# Shaping an antibody against a bacterial helix-turn-helix protein

The target is a bacterial HTH cro/C1-type domain-containing protein: MYLPRLRDLREDHDMTQAQIAAILGIDQRVYSIYETGKRDIPLPHLVTLADYYKVSTDYLLGREKS

The starting binder is an antibody Fv with a heavy and a light chain: VH: QVQLVQSGAEVKKPGASVKVSCETSGYTFTGYYISWVRQAPGHGLEWMGWISPFLGRTNYAQKLQGRVTMTTDTSTSTAYMELRSLRSDDTAVYYCARDYDDDTDEIYWGQGTLVTVSS VL: DIQMTQSPSSVSASVGDRVTITCRASQGISNVLAWFQHKPGKAPKLLIYAASNLASGVPSRFSGSGSGTDFTLTISSLQPEDFATYYCQQGYELTLTFGQGTRLEIK

Co-folded model of the target and the binder:
Amino acid sequence: MYLPRLRDLREDHDMTQAQIAAILGIDQRVYSIYETGKRDIPLPHLVTLADYYKVSTDYLLGREKS
Amino acid sequence: QVQLVQSGAEVKKPGASVKVSCETSGYTFTGYYISWVRQAPGHGLEWMGWISPFLGRTNYAQKLQGRVTMTTDTSTSTAYMELRSLRSDDTAVYYCARDYDDDTDEIYWGQGTLVTVSS
Amino acid sequence: DIQMTQSPSSVSASVGDRVTITCRASQGISNVLAWFQHKPGKAPKLLIYAASNLASGVPSRFSGSGSGTDFTLTISSLQPEDFATYYCQQGYELTLTFGQGTRLEIK
């Protein structure tokens, strides 16, 4: 599932894929496969990013506008 | 012009430690992982581990757990790899690299550091 | 750790030949596989990432394919500078692993 808000939020915060991967505790290439939608992001990581960006998980999933 | 410059060759005795430096320039140091890879004579490439300069988070190859420490100094944009309790089979060329991902389709390597372990 | 097994261990070929090297992962790694070229005295060079994407500055005679456990690097027409050792690397899990390498020699 492609979740464009993951890339949008990361770029809005001027962060690299490696910096987000470090927050999640994973390899930067693994984060790349989540962000490009080639593999679904695990729920624990989705929750961590929602907390980090201070948005809802529904926002990240595209089910909520902000 | 991304550049990684490693410290010079070292000769060590078994049981000693070595610390190889990797000074980076031309990019935002905290923006990418640094990986360490080595190649022993007559052998293939071996991934040793990576470090995030952003959070200091590390991950090491299982075979090296307990003997390797990777660190960074953001004030000098330099990564370090220390290998302890050296054995003769740790003789290798050691490389640092700025890792690649989907946004970065290019990996940049240091020039390599020969570490020779002999009695 | 995910084990990466390359085949063949070495290959003799002539300039102009088509060469195929394979890499098999011990478990599924999606497309998170890279191919590197390594020549003595030089740092390794990234050729292919994400199984099939050509890295910057790499000639189009190099191509990669595969997904899951089975991956292939193809050189469509060998050039003199292509004689080297080739490694696959998985980056799917926390610990990265290289294949054992395939040495491509002039016939």
């Amino acid at each position: 599932m492609y979740l464009p808000r993951l890339r949008d939020l990361r770029e809005d915060h001027d962060m690299t894929q490696a910096q987000i991967a470090a927050i999640l505790g994973i390899d930067q290439r693994v984060y790349s496969i989540y962000e490009t939608g080639k593999r679904d992001i695990p729920l624990p990581h989705l929750v961590t990013l929602a907390d980090y960006y201070k948005v809802s998980t529904d926002y990240l999933l595209g089910r909520e506008k902000s | 012009q991304v550049q990684l410059v490693q410290s010079g060759a070292e000769v060590k005795k078994p049981g000693a430690s070595v610390k190889v430096s990797c000074e980076t320039s031309g990019y935002t140091f905290t923006g990418y992982y640094i990986s360490w890879v080595r190649q022993a004579p007559g052998h293939g490439l071996e991934w040793m581990g990576w470090i995030s300069p952003f959070l200091g988070r590390t991950n090491y190859a299982q075979k090296l757990q307990g003997r390797v420490t990777m660190t960074t100094d953001t004030s000098t944009s330099t990564a370090y790899m220390e290998l302890r309790s050296l054995r003769s089979d740790d003789t290798a060329v050691y490389y640092c690299a700025r890792d690649y991902d989907d946004d970065t389709d290019e990996i940049y390597w240091g020039q390599g550091t020969l570490v020779t372990v002999s009695s | 750790d995910i084990q990466m097994t390359q085949s063949p261990s070495s290959v003799s070929a002539s300039v102009g030949d088509r060469v195929t090297i394979t890499c098999r992962a011990s478990q599924g790694i999606s497309n998170v596989l890279a191919w590197f070229q390594h020549k003595p005295g030089k740092a390794p060079k990234l050729l292919i990432y994400a199984a099939s994407n050509l890295a910057s500055g790499v000639p189009s005679r190099f191509s990669g394919s595969g997904s899951g456990t089975d991956f292939t690097l193809t050189i469509s027409s060998l050039q003199p500078e292509d004689f080297a050792t080739y490694y696959c690397q998985q980056g799917y899990e926390l610990t990265l692993t290289f294949g054992q390498g395939t040495r491509l020699e002039i016939k």

The site spans the target's helix from Q17 to L24, the loop from G25 to D27, and the next helix, which begins with Q28 and R29. Charged target residues, including R7, R10, K38 and R39, also lie at the interface. Numbering runs sequentially along each chain, and antibody residues are marked heavy or light.

All structures and outcomes here are computational predictions judged at the interface, with nothing measured. Each trial is compared with the parent sequence, the best design up to that point.

## Heavy CDR1 and CDR3

Trial 1 changes G to D at heavy position 31 and Y to G at heavy position 100. The pair is predicted to impair binding. Both positions keep their backbone hydrogen bonds, to target T16 and Q28 respectively, and the new aspartate rests against T16. Glycine, however, cannot replace the tyrosine's contact with target R29. Hydrogen bonds from heavy W50 to target D27 and from heavy D101 to target Q28 also disappear, so removing the ring may loosen its surroundings.

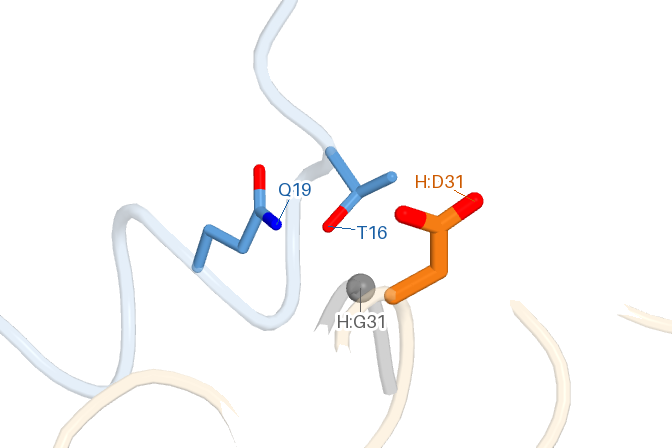
G to D at heavy position 31, with the old side chain in gray, the new in orange, and target T16 and Q19 in blue. Dashes in these pictures mark polar contacts in a single prediction; the discussion ignores those that don't recur across predictions.

In trial 2, D to E at heavy position 103 comes with E to D at light position 93. Predicted binding is about the same, and the parent sequence stays. Heavy D103 forms salt bridges with target R7 and R10. The longer glutamate keeps only the R10 bridge and sits near target E11 as well as E35, which suggests some latitude in where the acid lies. Light position 93 makes no steady contact in either form.

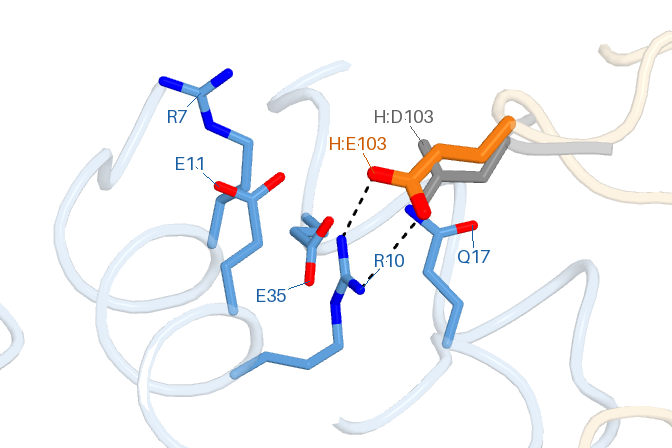
D to E at heavy position 103, among target R7, R10, E11, Q17 and E35.

Trial 3 changes G to A at heavy position 31 and Y to N at heavy position 32. This variant is expected to be a stronger binder and becomes the parent sequence. Alanine preserves the backbone hydrogen bond to target T16, while asparagine, like the tyrosine before it, only grazes the target. Elsewhere, heavy R57 gains a hydrogen bond to the backbone of target I23. Contacts at the changed positions do not explain the gain.

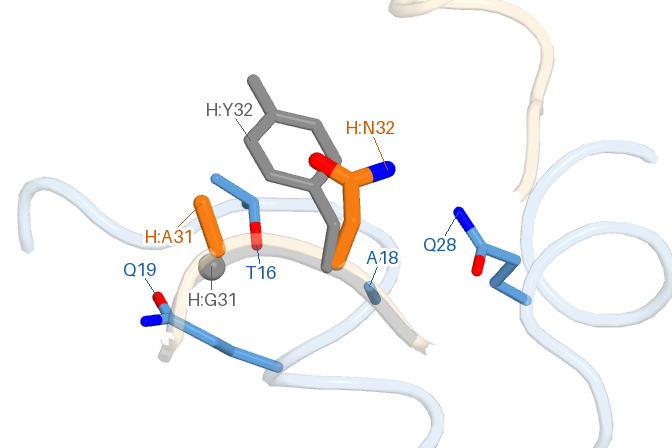
G to A at heavy position 31 and Y to N at heavy position 32, near target T16, A18, Q19 and Q28.

Trial 4 pairs S to T at heavy position 35 with D to T at heavy position 99, and the expected result is a weaker binder. Heavy D99 forms a salt bridge with target R29. Threonine there touches target Q28 and R29 but cannot balance the arginine's charge, a likely cost that new hydrogen bonds from heavy D102 do not offset. Heavy position 35 also loses its faint contact with target R29.

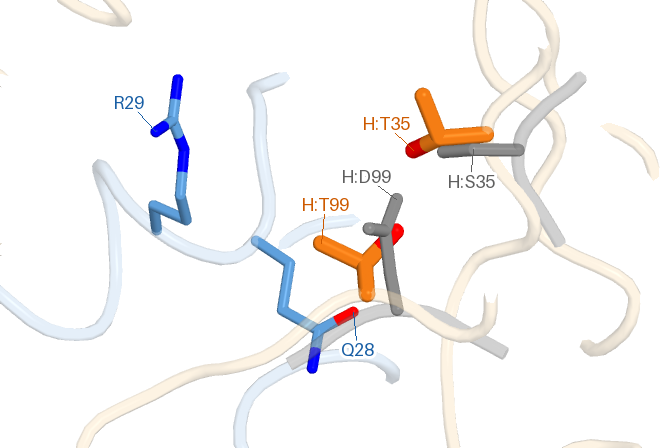
D to T at heavy position 99 and S to T at heavy position 35, beside target Q28 and R29.

## Heavy CDR2 and the neighboring loops

Trial 5 changes F to Y at heavy position 54 and L to Y at heavy position 55. Together they are predicted to impair binding severely. In the parent sequence, heavy F54 lies against target M15, Q19 and I23, and heavy L55 against target A22 and I23. This largely nonpolar patch may have little use for extra bulk and hydroxyl groups. The variant cannot be placed reliably, so its own contacts are unknown.

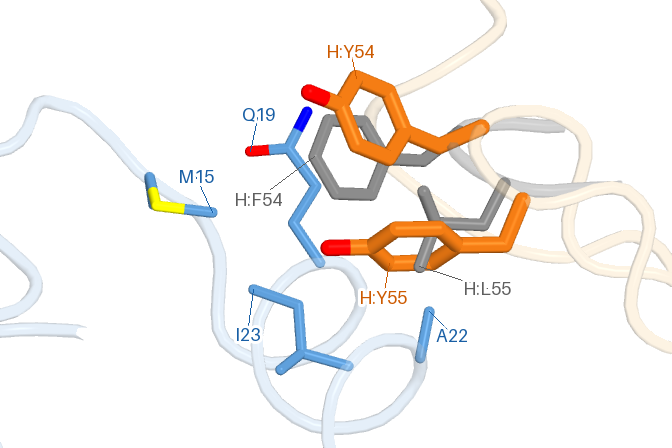
F to Y at heavy position 54 and L to Y at heavy position 55, overlaid on the parent's pose beside target M15, Q19, A22 and I23.

With D to F at heavy position 99 and S to A at light position 30, trial 6 is expected to give a much weaker binder. No dependable binding arrangement emerges. Light S30 only skims target K38 and R39, so suspicion falls on replacing the acidic partner of target R29 with a large uncharged ring. That reading agrees with trial 4.

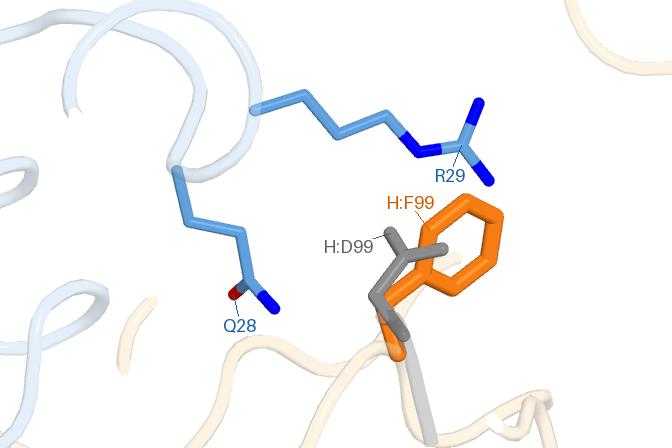
D to F at heavy position 99, with target Q28 and R29.

Trial 7 changes D to G at heavy position 101 and L to S at light position 94, which is predicted to impair binding. Heavy D101 sits against target Q17 and hydrogen-bonds to target Q28, whereas glycine hardly reaches the surface. Heavy D103 also loses its salt bridge to target R7, perhaps because glycine lets the loop shift. The light chain gives up a glancing contact with target G25 and I26.

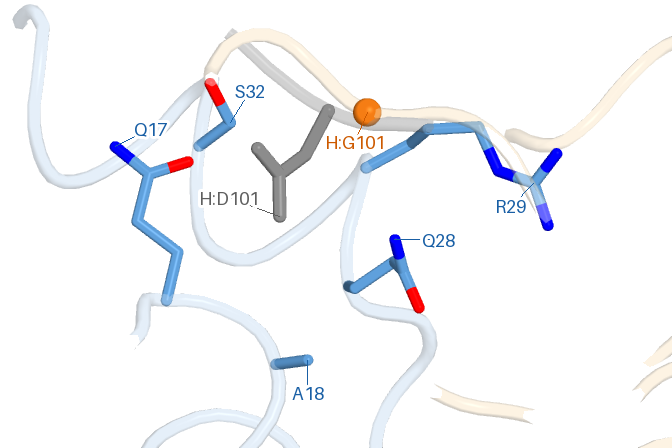
D to G at heavy position 101, with target Q17, A18, Q28, R29 and S32.

Trial 8 combines Y to M at heavy position 33 with R to H at heavy position 57. A far weaker binder is expected. Heavy Y33 nestles among target A18, A21, A22, D27 and Q28 and hydrogen-bonds to the target backbone at A21, A22 and I26. Methionine keeps some of that packing but has no hydroxyl for those bonds. Histidine retains heavy R57's bond to the backbone of target A22 while losing its contacts with target I23 and G25. Either loss could matter.

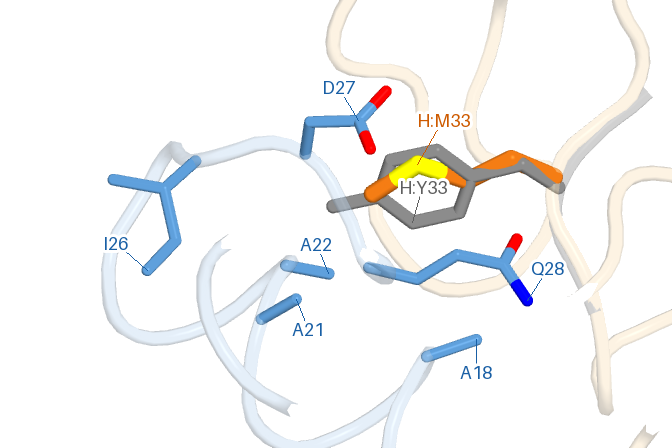
Y to M at heavy position 33, among target A18, A21, A22, I26, D27 and Q28.

In trial 9, the changes are Y to I at heavy position 33 and V to I at light position 32. They are predicted to impair binding sharply, and the antibody's placement becomes uncertain. Like methionine, isoleucine lacks the flat ring and hydroxyl that seem to suit heavy position 33. Enlarging light V32, which rests on target I33, may also contribute.

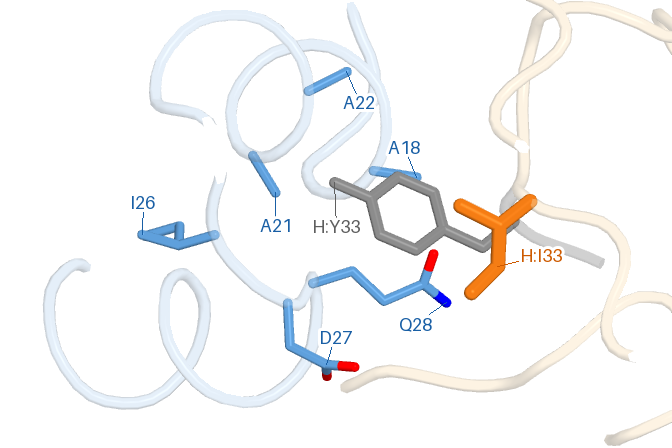
Y to I at heavy position 33, with target A18, A21, A22, I26, D27 and Q28.

Trial 10 changes T to N at heavy position 30 and F to H at heavy position 54. The variant is expected to be a much weaker binder and has no trustworthy modelled complex. Heavy T30 bonds to target Q19 through its backbone, which asparagine could in principle also do. The likelier problem is a smaller, more polar ring facing target M15 and I23.

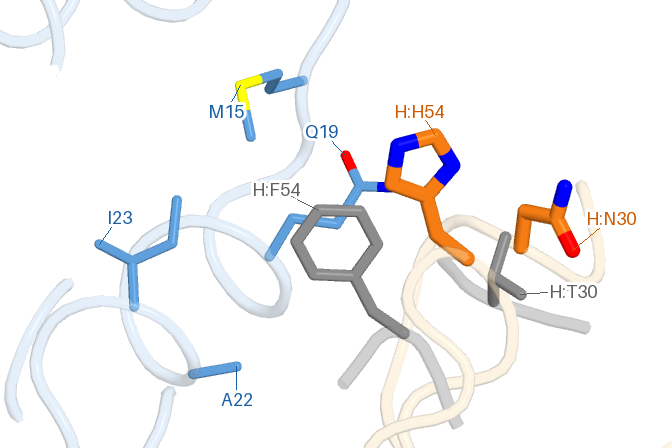
F to H at heavy position 54 and T to N at heavy position 30, near target M15, Q19, A22 and I23.

Trial 11 brings S to W at heavy position 35 and R to V at heavy position 57, a combination predicted to impair binding greatly. Tryptophan reaches target R29, but valine cannot make heavy R57's hydrogen bonds to the backbone of target A22 and I23. Heavy Y100 also loses its bond to target Q28, and heavy D103 its bridge to target R7, possibly because the tryptophan crowds their loop.

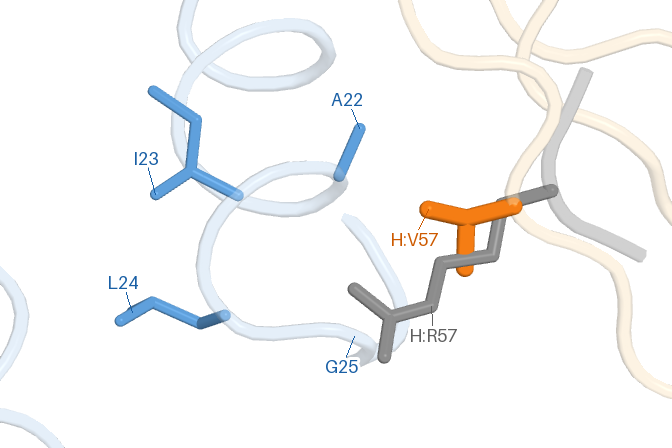
R to V at heavy position 57, beside target A22, I23, L24 and G25.

For trial 12, S to L at heavy position 52 accompanies F to P at heavy position 54. The result is expected to be a far weaker binder, with no clear position on the target. Proline removes the aromatic ring and constrains the backbone. Leucine adds bulk where heavy S52 just brushes target A22, so either change could distort the loop.

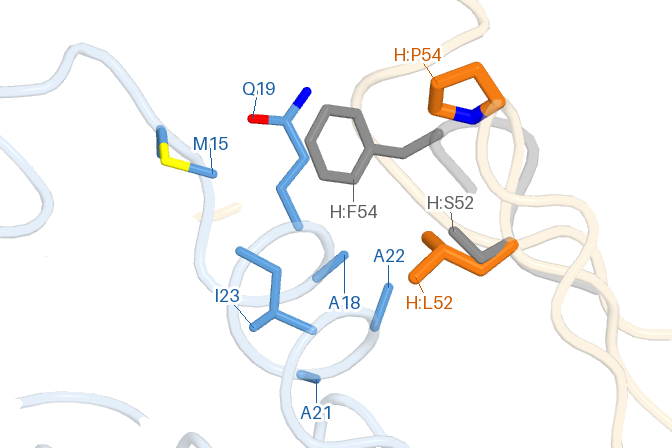
F to P at heavy position 54 and S to L at heavy position 52, overlaid on the parent's pose near target M15, Q19, A22 and I23.

Trial 13 changes F to E at heavy position 54 and L to F at light position 96. These are predicted to impair binding heavily, and the new contacts cannot be read with confidence. Burying a charge against target M15 and I23 would probably be costly. The added ring may also fit poorly near target D27 and R29, which light L96 only grazes.

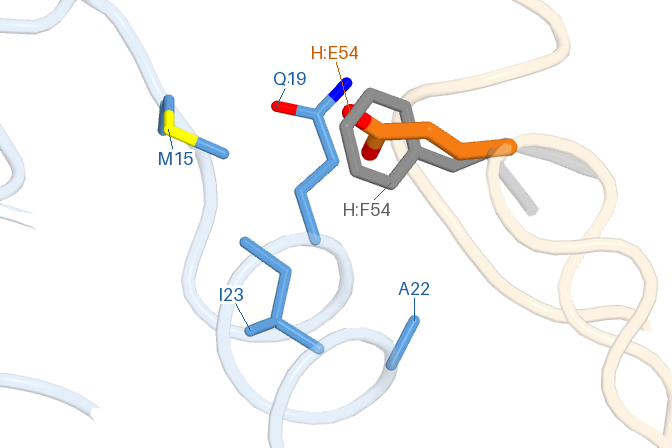
F to E at heavy position 54, overlaid on the parent's pose with target M15, Q19, A22 and I23.

## Light CDR1 and CDR3

Trial 14 changes N to Y at light position 31 and L to N at light position 96. The pair is predicted to improve binding, and both changes enter the parent sequence. Tyrosine turns a marginal contact into packing against target K38, whose long side chain suits a ring. Asparagine hydrogen-bonds to target D27 and R29, as leucine's side chain cannot. Heavy Y100 also gains a hydrogen bond to target R29. Either change, or both, may account for the gain.

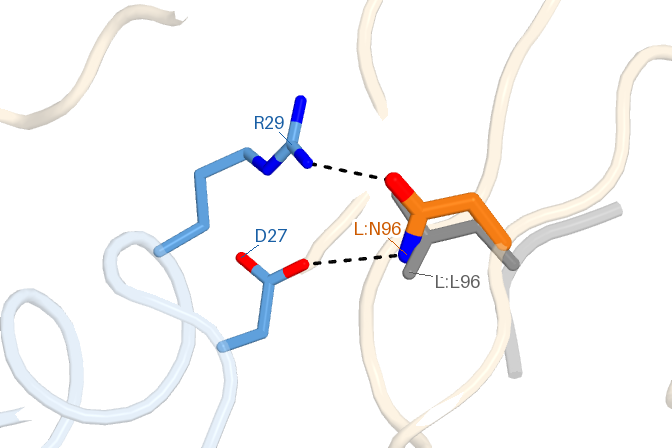
L to N at light position 96, beside target D27 and R29.

Trial 15 pairs G to S at light position 91 with Y to I at light position 92. A stronger binder is expected, and both changes are kept. Where glycine makes little contact, serine touches target R29 and hydrogen-bonds to it. Heavy Y100 now bonds to that arginine through its backbone. Isoleucine gives up the tyrosine's hydrogen bond and packing with target R39, so a better fit around R29 plausibly outweighs that loss.

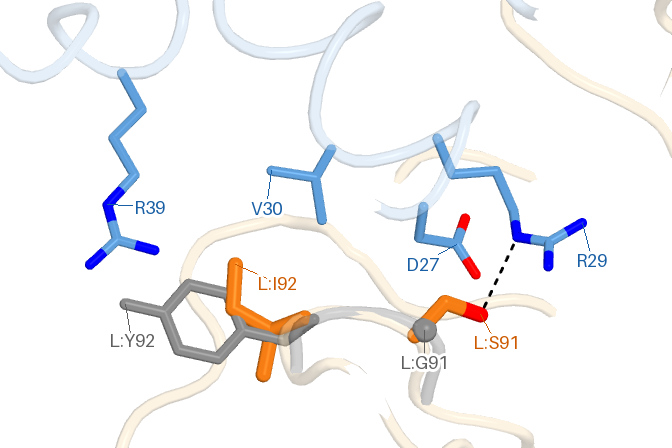
G to S at light position 91 and Y to I at light position 92, with target D27, R29, V30 and R39.

## The whole interface

The best design overall comes from trial 15: VH: QVQLVQSGAEVKKPGASVKVSCETSGYTFTANYISWVRQAPGHGLEWMGWISPFLGRTNYAQKLQGRVTMTTDTSTSTAYMELRSLRSDDTAVYYCARDYDDDTDEIYWGQGTLVTVSS VL: DIQMTQSPSSVSASVGDRVTITCRASQGISYVLAWFQHKPGKAPKLLIYAASNLASGVPSRFSGSGSGTDFTLTISSLQPEDFATYYCQQSIELTNTFGQGTRLEIK

It carries heavy A31 and N32 together with light Y31, S91, I92 and N96, and is expected to be a much stronger binder than the starting antibody.

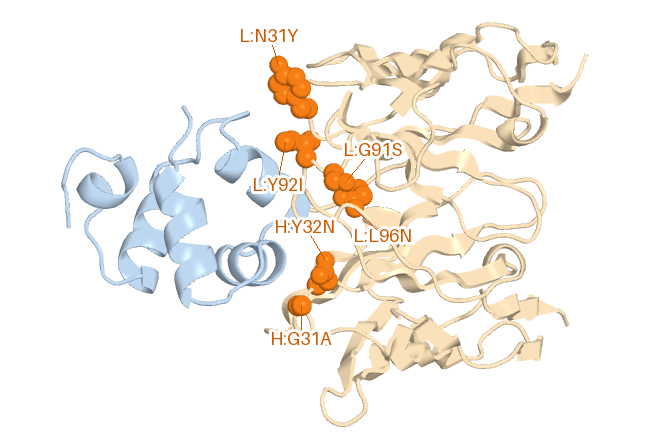
The final complex, with the target in pale blue, the antibody in pale orange, and side chains that differ from the start as orange spheres.

Because every trial pairs its changes, preferences at single positions are inferences. Along the target's A18 to I26 stretch, the predictions favor tyrosine at heavy 33 and arginine at heavy 57 to hydrogen-bond with the backbone. They also favor nonpolar side chains, heavy F54 and L55, over the patch around target I23.

Around target R29, they favor an acid at heavy 99, an aromatic ring at heavy 100, and small hydrogen-bonding side chains at light 91 and 96. Aspartate at heavy 101 suits target Q28, either acid at heavy 103 serves target R10, and tyrosine at light 31 can cover target K38.

The predictions argue against adding polarity, charge or proline at heavy 54, replacing heavy Y33, shortening heavy R57, neutralizing heavy D99, or trimming heavy positions 100 and 101 to glycine.